Side-chain chemistry of a minibinder against a Corynebacterium YbjN domain

The target, from a Corynebacterium YbjN domain-containing protein: MSEEPTLYPDTPIEDVTLERIGEIFDSEKLEYRVEEQTVGEGETVKILRTGFSNIAIALQVRDDVLVADSVWRGNAPASEGPQLLMVLNKWNQQHFAPTLRFFESSENNLAVSGVREINISHGLSRNQIGAFVMSTLDSMLQSMAFVEEHYPQLVTWEEHNHD

The starting design, a minibinder of 82 residues: SPKFSEEEVLETFEEVARYLLKKQGLSEELLEEIKELFEEYSSVEDFMNREDYDPDQLRYAFYNMIENFISYLLLKRKRERR

Backbone model:
Amino acid sequence: MSEEPTLYPDTPIEDVTLERIGEIFDSEKLEYRVEEQTVGEGETVKILRTGFSNIAIALQVRDDVLVADSVWRGNAPASEGPQLLMVLNKWNQQHFAPTLRFFESSENNLAVSGVREINISHGLSRNQIGAFVMSTLDSMLQSMAFVEEHYPQLVTWEEHNHD
Amino acid sequence: SPKFSEEEVLETFEEVARYLLKKQGLSEELLEEIKELFEEYSSVEDFMNREDYDPDQLRYAFYNMIENFISYLLLKRKRERR
């Protein structure tokens, strides 16, 4: 019986922490950083940040959930609101994750976010964390590729223009 | 026969819309605009035929759709007040 490929044997189900998630990123040779953010009263929370040329991604452990949040680095003009609404709703109807939303990033610009959560109240094994992380990164990339397919003229992030 | 009746789809849609409006402290008058967006940007028949949905998945799909409709309506009203 084999629970996993030969790279890493699985672990018992244990509490999920950003350290354990970082170990997945380390094993996959994915770049990331962990930041601390003060949330009033001197209390801090930790956020794991990663990303790709077209998305910024943050992972956070909150109470009983692991939340992955992504923001597309592109923008749409506010006048394109109806068309963007149509694209995002089409994605959301066809896919369980991530859930795409838009919001006003500046006076005449709309940004897109994608969110996925998983319940961790009973903990996860190492391979369960790995599966969530890798499938989530893949689905977030696919979701923003879907947006870019419908809005190729809006791909204007700094990294692309610099290179 | 379809997976959901028209009545089931419409009642579920309205239930989720009312829940989200109350949750966000928004006026019930937005309900009619949300329904109009559903008619314009989607189709009752499409959801009636979603064989891959159970009732909770239908509610979740509407939750996501209606949150985006609300965001759009608030943005539209903000710009019309200029």
């Amino acid at each position: 019986m084999s629970e996993e490929p030969t790279l890493y044997p699985d672990t018992p189900i244990e509490d999920v922490t950003l350290e354990r998630i970082g170990e997945i990123f380390d094993s996959e040779k994915l770049e990331y950083r962990v930041e601390e953010q003060t949330v009033g009263e001197g209390e801090t929370v930790k956020i794991l940040r990663t990303g790709f040329s077209n998305i910024a991604i943050a992972l956070q452990v909150r109470d009983d959930v692991l939340v992955a949040d992504s923001v597309w680095r592109g923008n749409a003009p506010a006048s394109e609101g109806p068309q963007l609404l149509m694209v995002l709703n089409k994605w959301n109807q066809q896919h369980f994750a991530p859930t795409l939303r838009f919001f006003e990033s500046s006076e005449n610009n709309l940004a897109v976010s994608g969110v996925r959560e998983i319940n961790i109240s009973h903990g996860l094994s190492r391979n369960q964390i790995g599966a969530f992380v890798m499938s989530t990164l893949d689905s977030m990339l696919q979701s923003m590729a879907f947006v870019e397919e419908h809005y190729p003229q809006l791909v204007t992030w700094e990294e692309h223009n610099h290179d | 026969s379809p997976k959901f009746s028209e009545e089931e789809v419409l009642e579920t849609f309205e239930e989720v819309a009312r829940y989200l409006l109350k949750k966000q402290g928004l006026s019930e008058e937005l309900l009619e605009e949300i329904k109009e967006l559903f008619e314009e940007y989607s189709s009752v028949e499409d959801f009636m035929n979603r064989e891959d949905y159970d009732p909770d998945q239908l509610r979740y799909a509407f939750y996501n759709m209606i949150e985006n409709f609300i965001s759009y309506l608030l943005l539209k009203r903000k710009r019309e007040r200029r």

The site on the target includes a helix that is largely nonpolar at one end (Gly81, Pro82, Leu85, Met86) and polar at the other (Asn89, Asn92, Gln93). A loop bearing His95 and Phe96 leads on to strand residues Thr99 through Glu104, with Leu110 nearby. The binder lays its fourth helix across this surface, while its second and third helices and a loop also meet the target's helix. All structures and binding outcomes here come from computation, and none has been measured. Each trial makes a mutation in the parent, the best design so far, and is compared with it.

Trial 1, Y72I, ranks far worse than the starting design. In the parent, Tyr72 of the fourth helix rests against the target's Gly81, Pro82, Leu85 and Phe102. With isoleucine, the binder cannot be placed reliably. Glycine leaves room for a flat ring to approach a helix, and a shorter, branched side chain probably cannot cover the same surface.

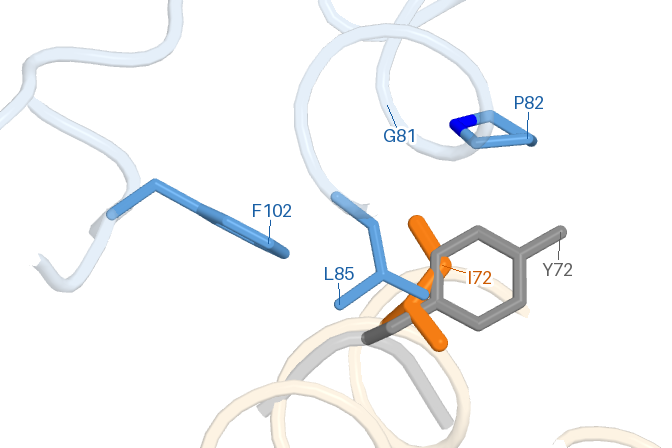
Y72I beside target Gly81, Pro82, Leu85 and Phe102, with the old side chain gray, the new one orange and target residues blue. In every panel, a dashed line is a polar contact in that particular model; a bond that most other predictions lack is treated as absent in the text.

Trial 2 makes M65I, and predicted affinity is much higher. Met65, in the binder's fourth helix, lies against target Asn89. Isoleucine keeps that contact and also reaches target Gln93, while its backbone hydrogen-bonds to Asn89. Elsewhere, binder Tyr53 and Tyr60 settle against target Phe96, and binder Asn64 gains a hydrogen bond to target Thr99. The more compact side chain may let the whole helix seat better. This variant becomes the parent.

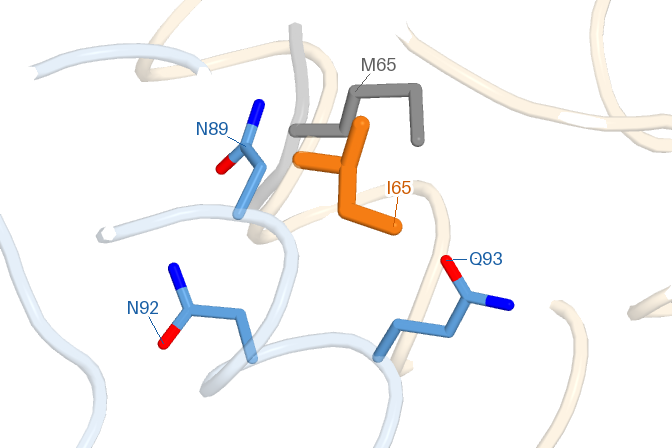
M65I with target Asn89, Asn92 and Gln93.

In trial 3, Y41F leaves the ranking about where it was. Tyr41, in the binder's second helix, touches target Met86, and phenylalanine touches Leu85 as well. The hydroxyl seems dispensable on this nonpolar patch, but removing it brings no clear gain, so tyrosine stays.

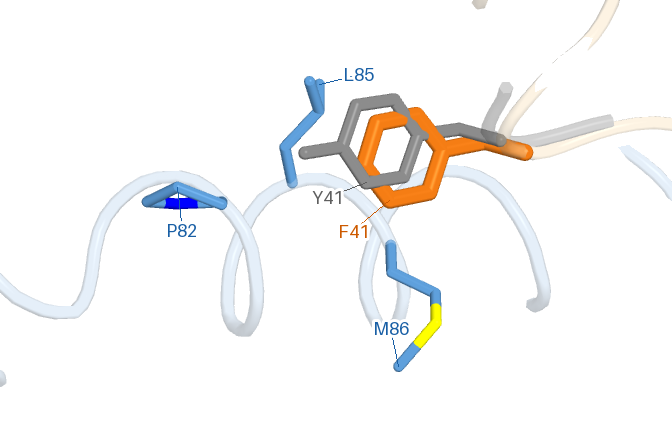
Y41F with target Pro82, Leu85 and Met86.

Trial 4, D46N, is strongly disfavored by the calculation. Asp46 of the binder's third helix only grazes target Gln93, whereas asparagine hydrogen-bonds to it. Binder Arg79 also gains packing against target Asn108, but the backbone of Ile65 loses its bond to target Asn89. These mixed changes do not readily explain so large a penalty.

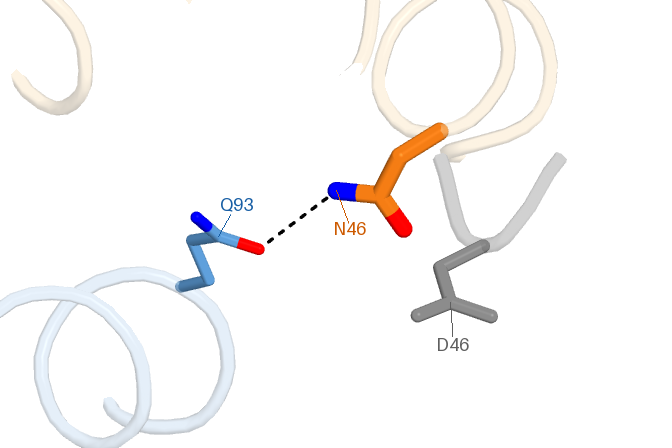
D46N with target Gln93.

With F69Y in trial 5, predicted affinity is essentially unchanged. Either ring at this fourth-helix position leans on target Leu85, and the added hydroxyl finds no hydrogen-bonding partner on the target. The parent keeps Phe69.

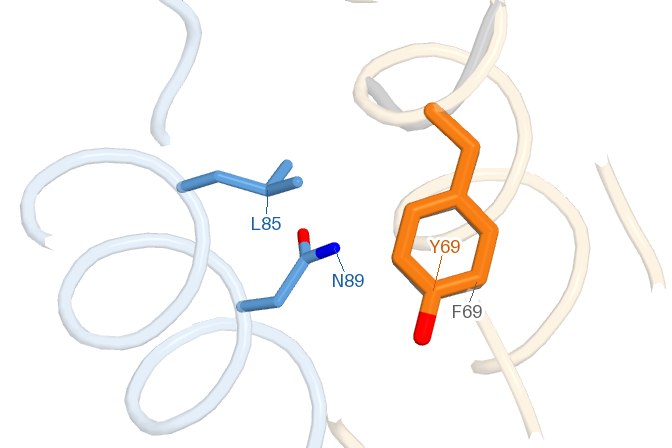
F69Y with target Leu85 and Asn89.

Trial 6 introduces F47Y, which ranks far worse. Both rings, projecting from the binder's third helix, contact target Gln93, but in the variant binder Ile65 no longer does. The hydroxyl may disturb the fit around that glutamine. The same substitution can thus be harmless at one position and costly at another.

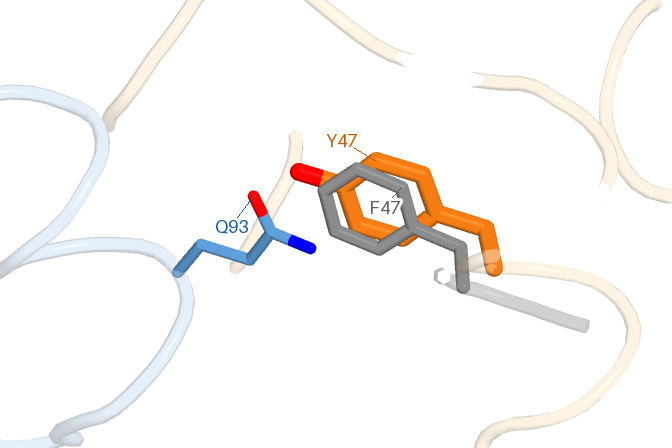
F47Y with target Gln93.

E67R, in trial 7, is computed to be favorable. Glu67 of the fourth helix lies along target Arg101 and forms a salt bridge with it. Arginine keeps the packing but puts a positive charge beside another, so the contacts do not explain the gain. One possibility is that a more positive binder suits this target's overall negative charge. Arg67 joins Ile65 in the parent.

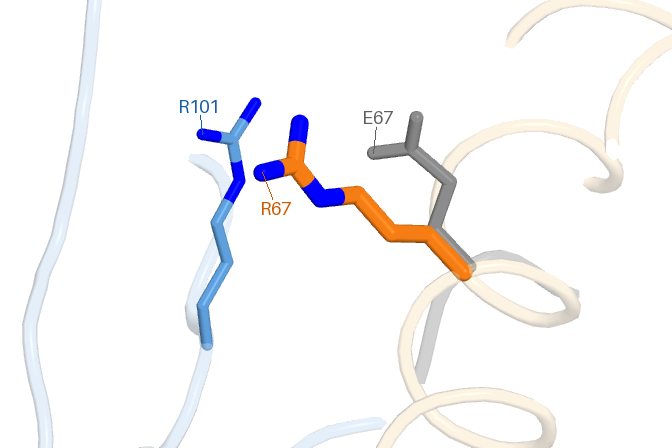
E67R with target Arg101.

Trial 8, S42M, ranks about level with the parent. Ser42 sits in a binder loop and has no lasting contact with the target, while the longer methionine reaches target Gln93. The cost of ordering a flexible side chain may offset that contact, and the mutation is not kept.

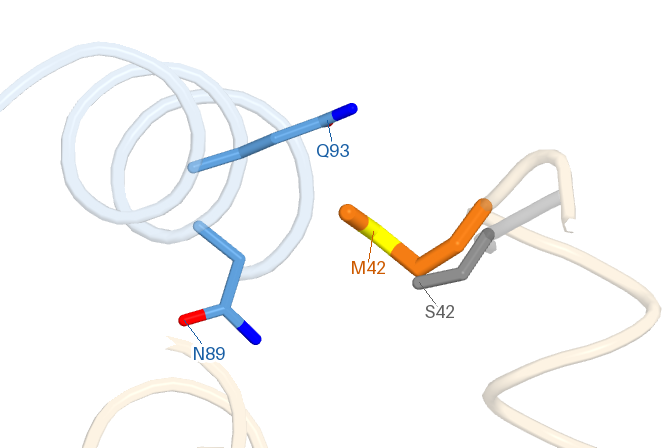
S42M with target Asn89 and Gln93.

For N64L in trial 9, predicted affinity is much lower. Asn64 of the fourth helix fits against the target's Asn92 and Thr99 and hydrogen-bonds to the threonine. The leucine variant yields no dependable model of the complex. Leucine is similar in size but has no polar group, which suggests that this spot needs a hydrogen-bonding partner.

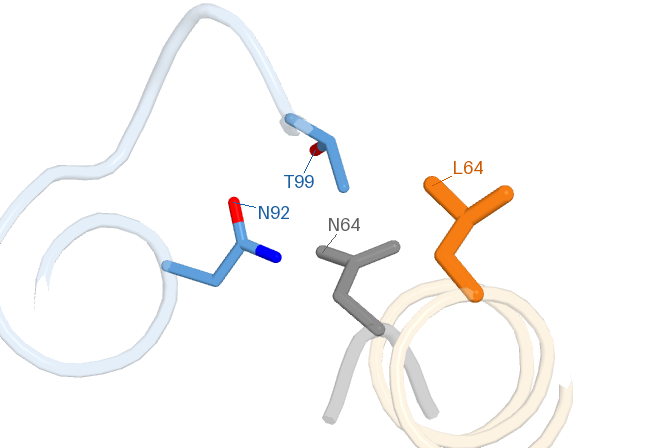
N64L with target Asn92 and Thr99.

Trial 10 makes N68S, computed to be very unfavorable. From the fourth helix, Asn68 bridges the target's helix and strand, hydrogen-bonding to Asn89 and the Leu100 backbone while touching Phe102. Serine still touches Phe102 but bonds to that residue's backbone instead, and the binder shifts. Its Tyr41 and Arg50 find new hydrogen bonds, while Tyr53 and Tyr60 lose theirs to the target backbone and Phe47 leaves target Gln93. Serine appears too short to preserve the bridge.

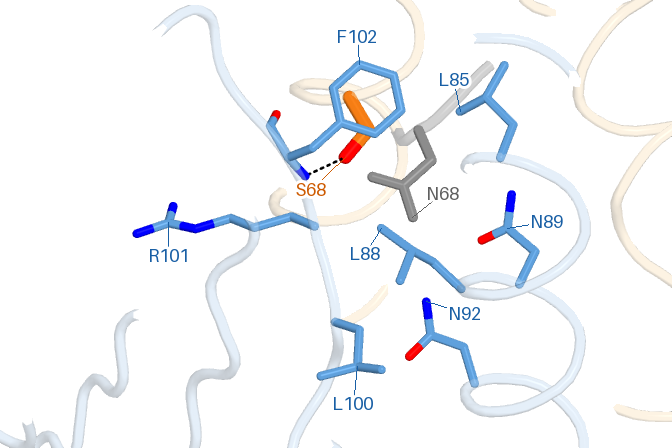
N68S with target Leu85, Leu88, Asn89, Asn92, Leu100, Arg101 and Phe102.

In trial 11, L75N ranks far worse. Leu75, late in the fourth helix, makes a hydrophobic contact with target Leu110, whereas asparagine merely brushes target Glu104. Target Phe102 also trades its contact with binder Asn68 for one with Tyr72. Losing the nonpolar contact between the leucines is the likely cost.

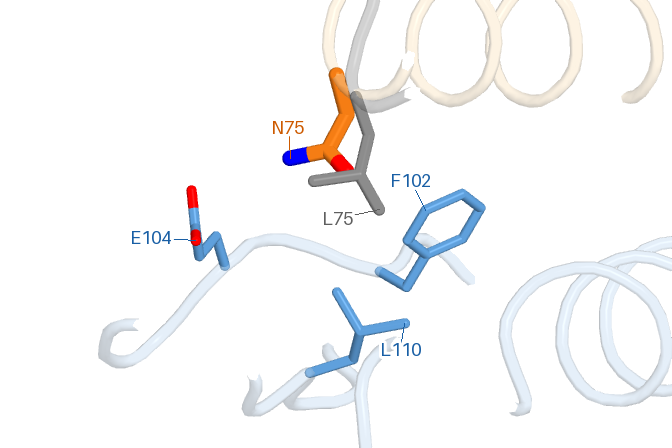
L75N with target Phe102, Glu104 and Leu110.

Trial 12, L75A, is heavily disfavored by the calculation. No well-defined bound arrangement emerges. Alanine is nonpolar and suits a helix, but is probably too small to reach target Leu110. Taken with the asparagine result, this suggests that position 75 needs nonpolar bulk.

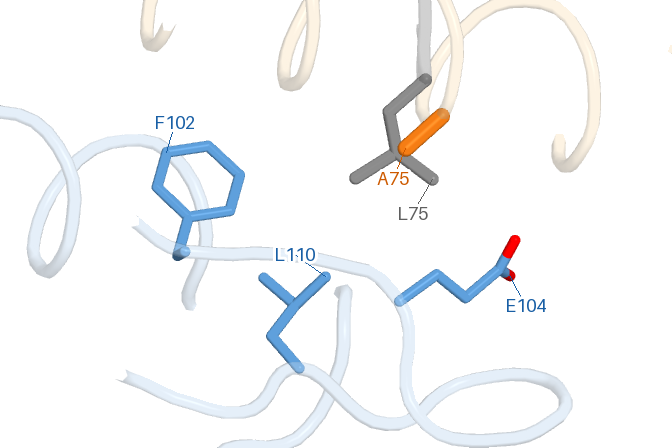
L75A with target Phe102, Glu104 and Leu110.

Trial 13 applies D46N to the parent that now carries Arg67, and predicted affinity is much lower. The aspartate skims target Gln93, and this time the asparagine makes no persistent target contact. The penalty therefore appears with or without a hydrogen bond to Gln93. Asp46 may matter within the binder itself, though the interface contacts cannot show this.

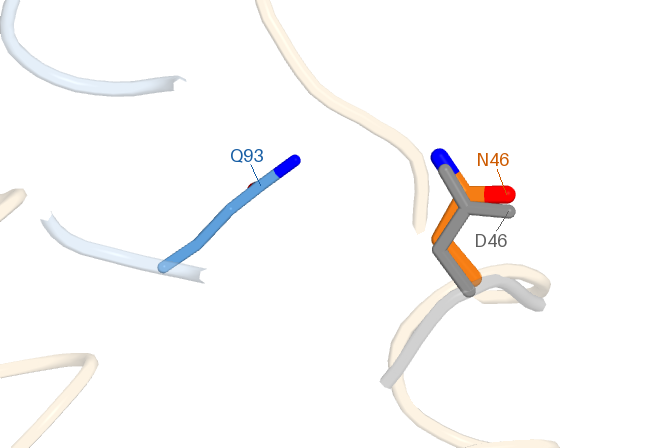
D46N in the Arg67 parent, with target Gln93.

In trial 14, Q57R is favored by the calculation. Gln57, early in the fourth helix, lies against target Phe96. Arginine preserves this contact and adds a hydrogen bond to the backbone of target His95, although binder Tyr53 comes away from Phe96. The longer reach of its hydrogen-bond donors plausibly accounts for the gain. Arg57 is carried forward with Ile65 and Arg67.

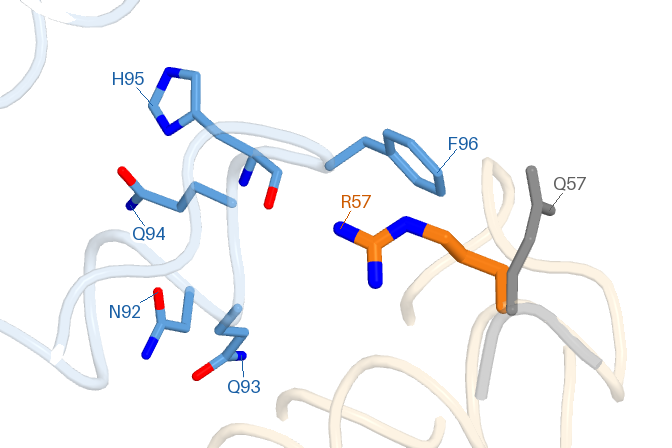
Q57R with target Asn92, Gln93, Gln94, His95 and Phe96.

Trial 15, Y53Q, ranks worse. From a binder loop, Tyr53 hydrogen-bonds to the backbone of target Gln93. Glutamine keeps no regular hold on the target, and the bond from binder Arg57 to target His95 disappears too. The rigid ring probably positions the hydroxyl and may also steady the arginine.

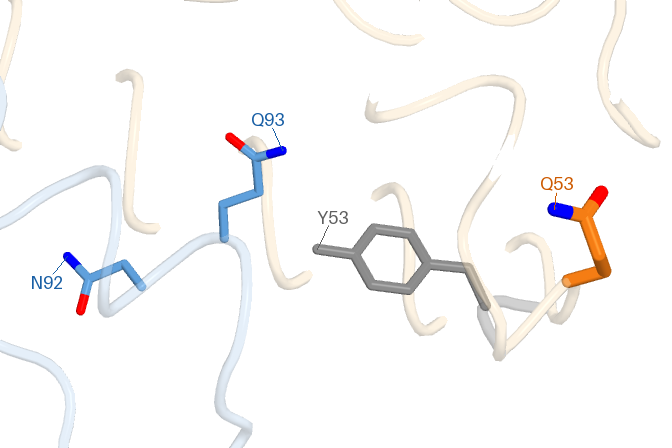
Y53Q with target Asn92 and Gln93.

Trial 16 makes Y41F in the current parent and is computed to be about neutral. Where tyrosine meets only target Met86, phenylalanine also meets Pro82 and Leu85, but binder Arg50 loses its hydrogen bond to the backbone of target Gln93. These changes may be minor or may cancel, and Tyr41 remains.

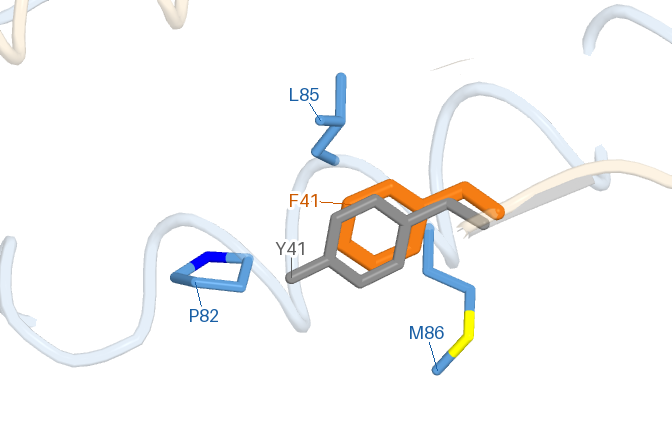
Y41F in the Arg57 parent, with target Pro82, Leu85 and Met86.

With N68Y in trial 17, predicted affinity is far lower. The parent's Asn68 links target Asn89 to the Leu100 backbone, while the variant has no trustworthy placement on the target. Tyrosine is probably too large for this space. Since serine also fares badly, the position seems to need both the length and the amide of asparagine.

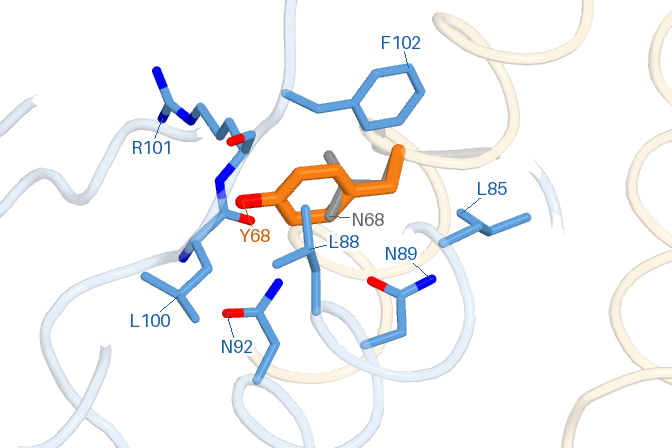
N68Y laid onto the parent's pose, with target Leu85, Leu88, Asn89, Asn92, Leu100, Arg101 and Phe102.

The best design of the series is Q57R/M65I/E67R, which ranks far better than the start and has a confidently predicted interface. Its sequence is: SPKFSEEEVLETFEEVARYLLKKQGLSEELLEEIKELFEEYSSVEDFMNREDYDPDRLRYAFYNIIRNFISYLLLKRKRERR

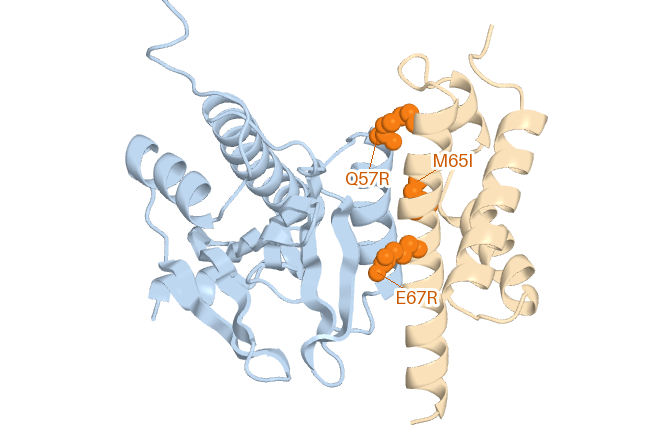
The whole final complex, with the target pale blue, the binder pale orange and the Q57R/M65I/E67R side chains as orange spheres.

Against this target, the predictions favor a binder helix with a polar center and bulky packing groups farther along. At the center, they prefer binder Asn64 bonding to target Thr99, and binder Asn68 spanning target Asn89 and the Leu100 backbone. Beyond these, they favor an aromatic ring at position 72 over the target's Gly81, Pro82 and Leu85, and leucine at 75 against target Leu110. Compact, branched isoleucine suits position 65, beside target Asn89 and Gln93. Arginine is preferred at 57, where it reaches the backbone of the target's loop, and at 67, despite the nearby target Arg101. Around target Gln93, the binder does best keeping Asp46, Phe47 and Tyr53.

The predictions argue against replacing the central amides with nonpolar, shorter or much larger groups, giving up bulk at 72, or making 75 small or polar. They also disfavor asparagine at 46, a ring hydroxyl at 47 and glutamine at 53. Either phenylalanine or tyrosine serves at 41 and 69, and an extra contact from methionine at 42 brings no clear computed benefit.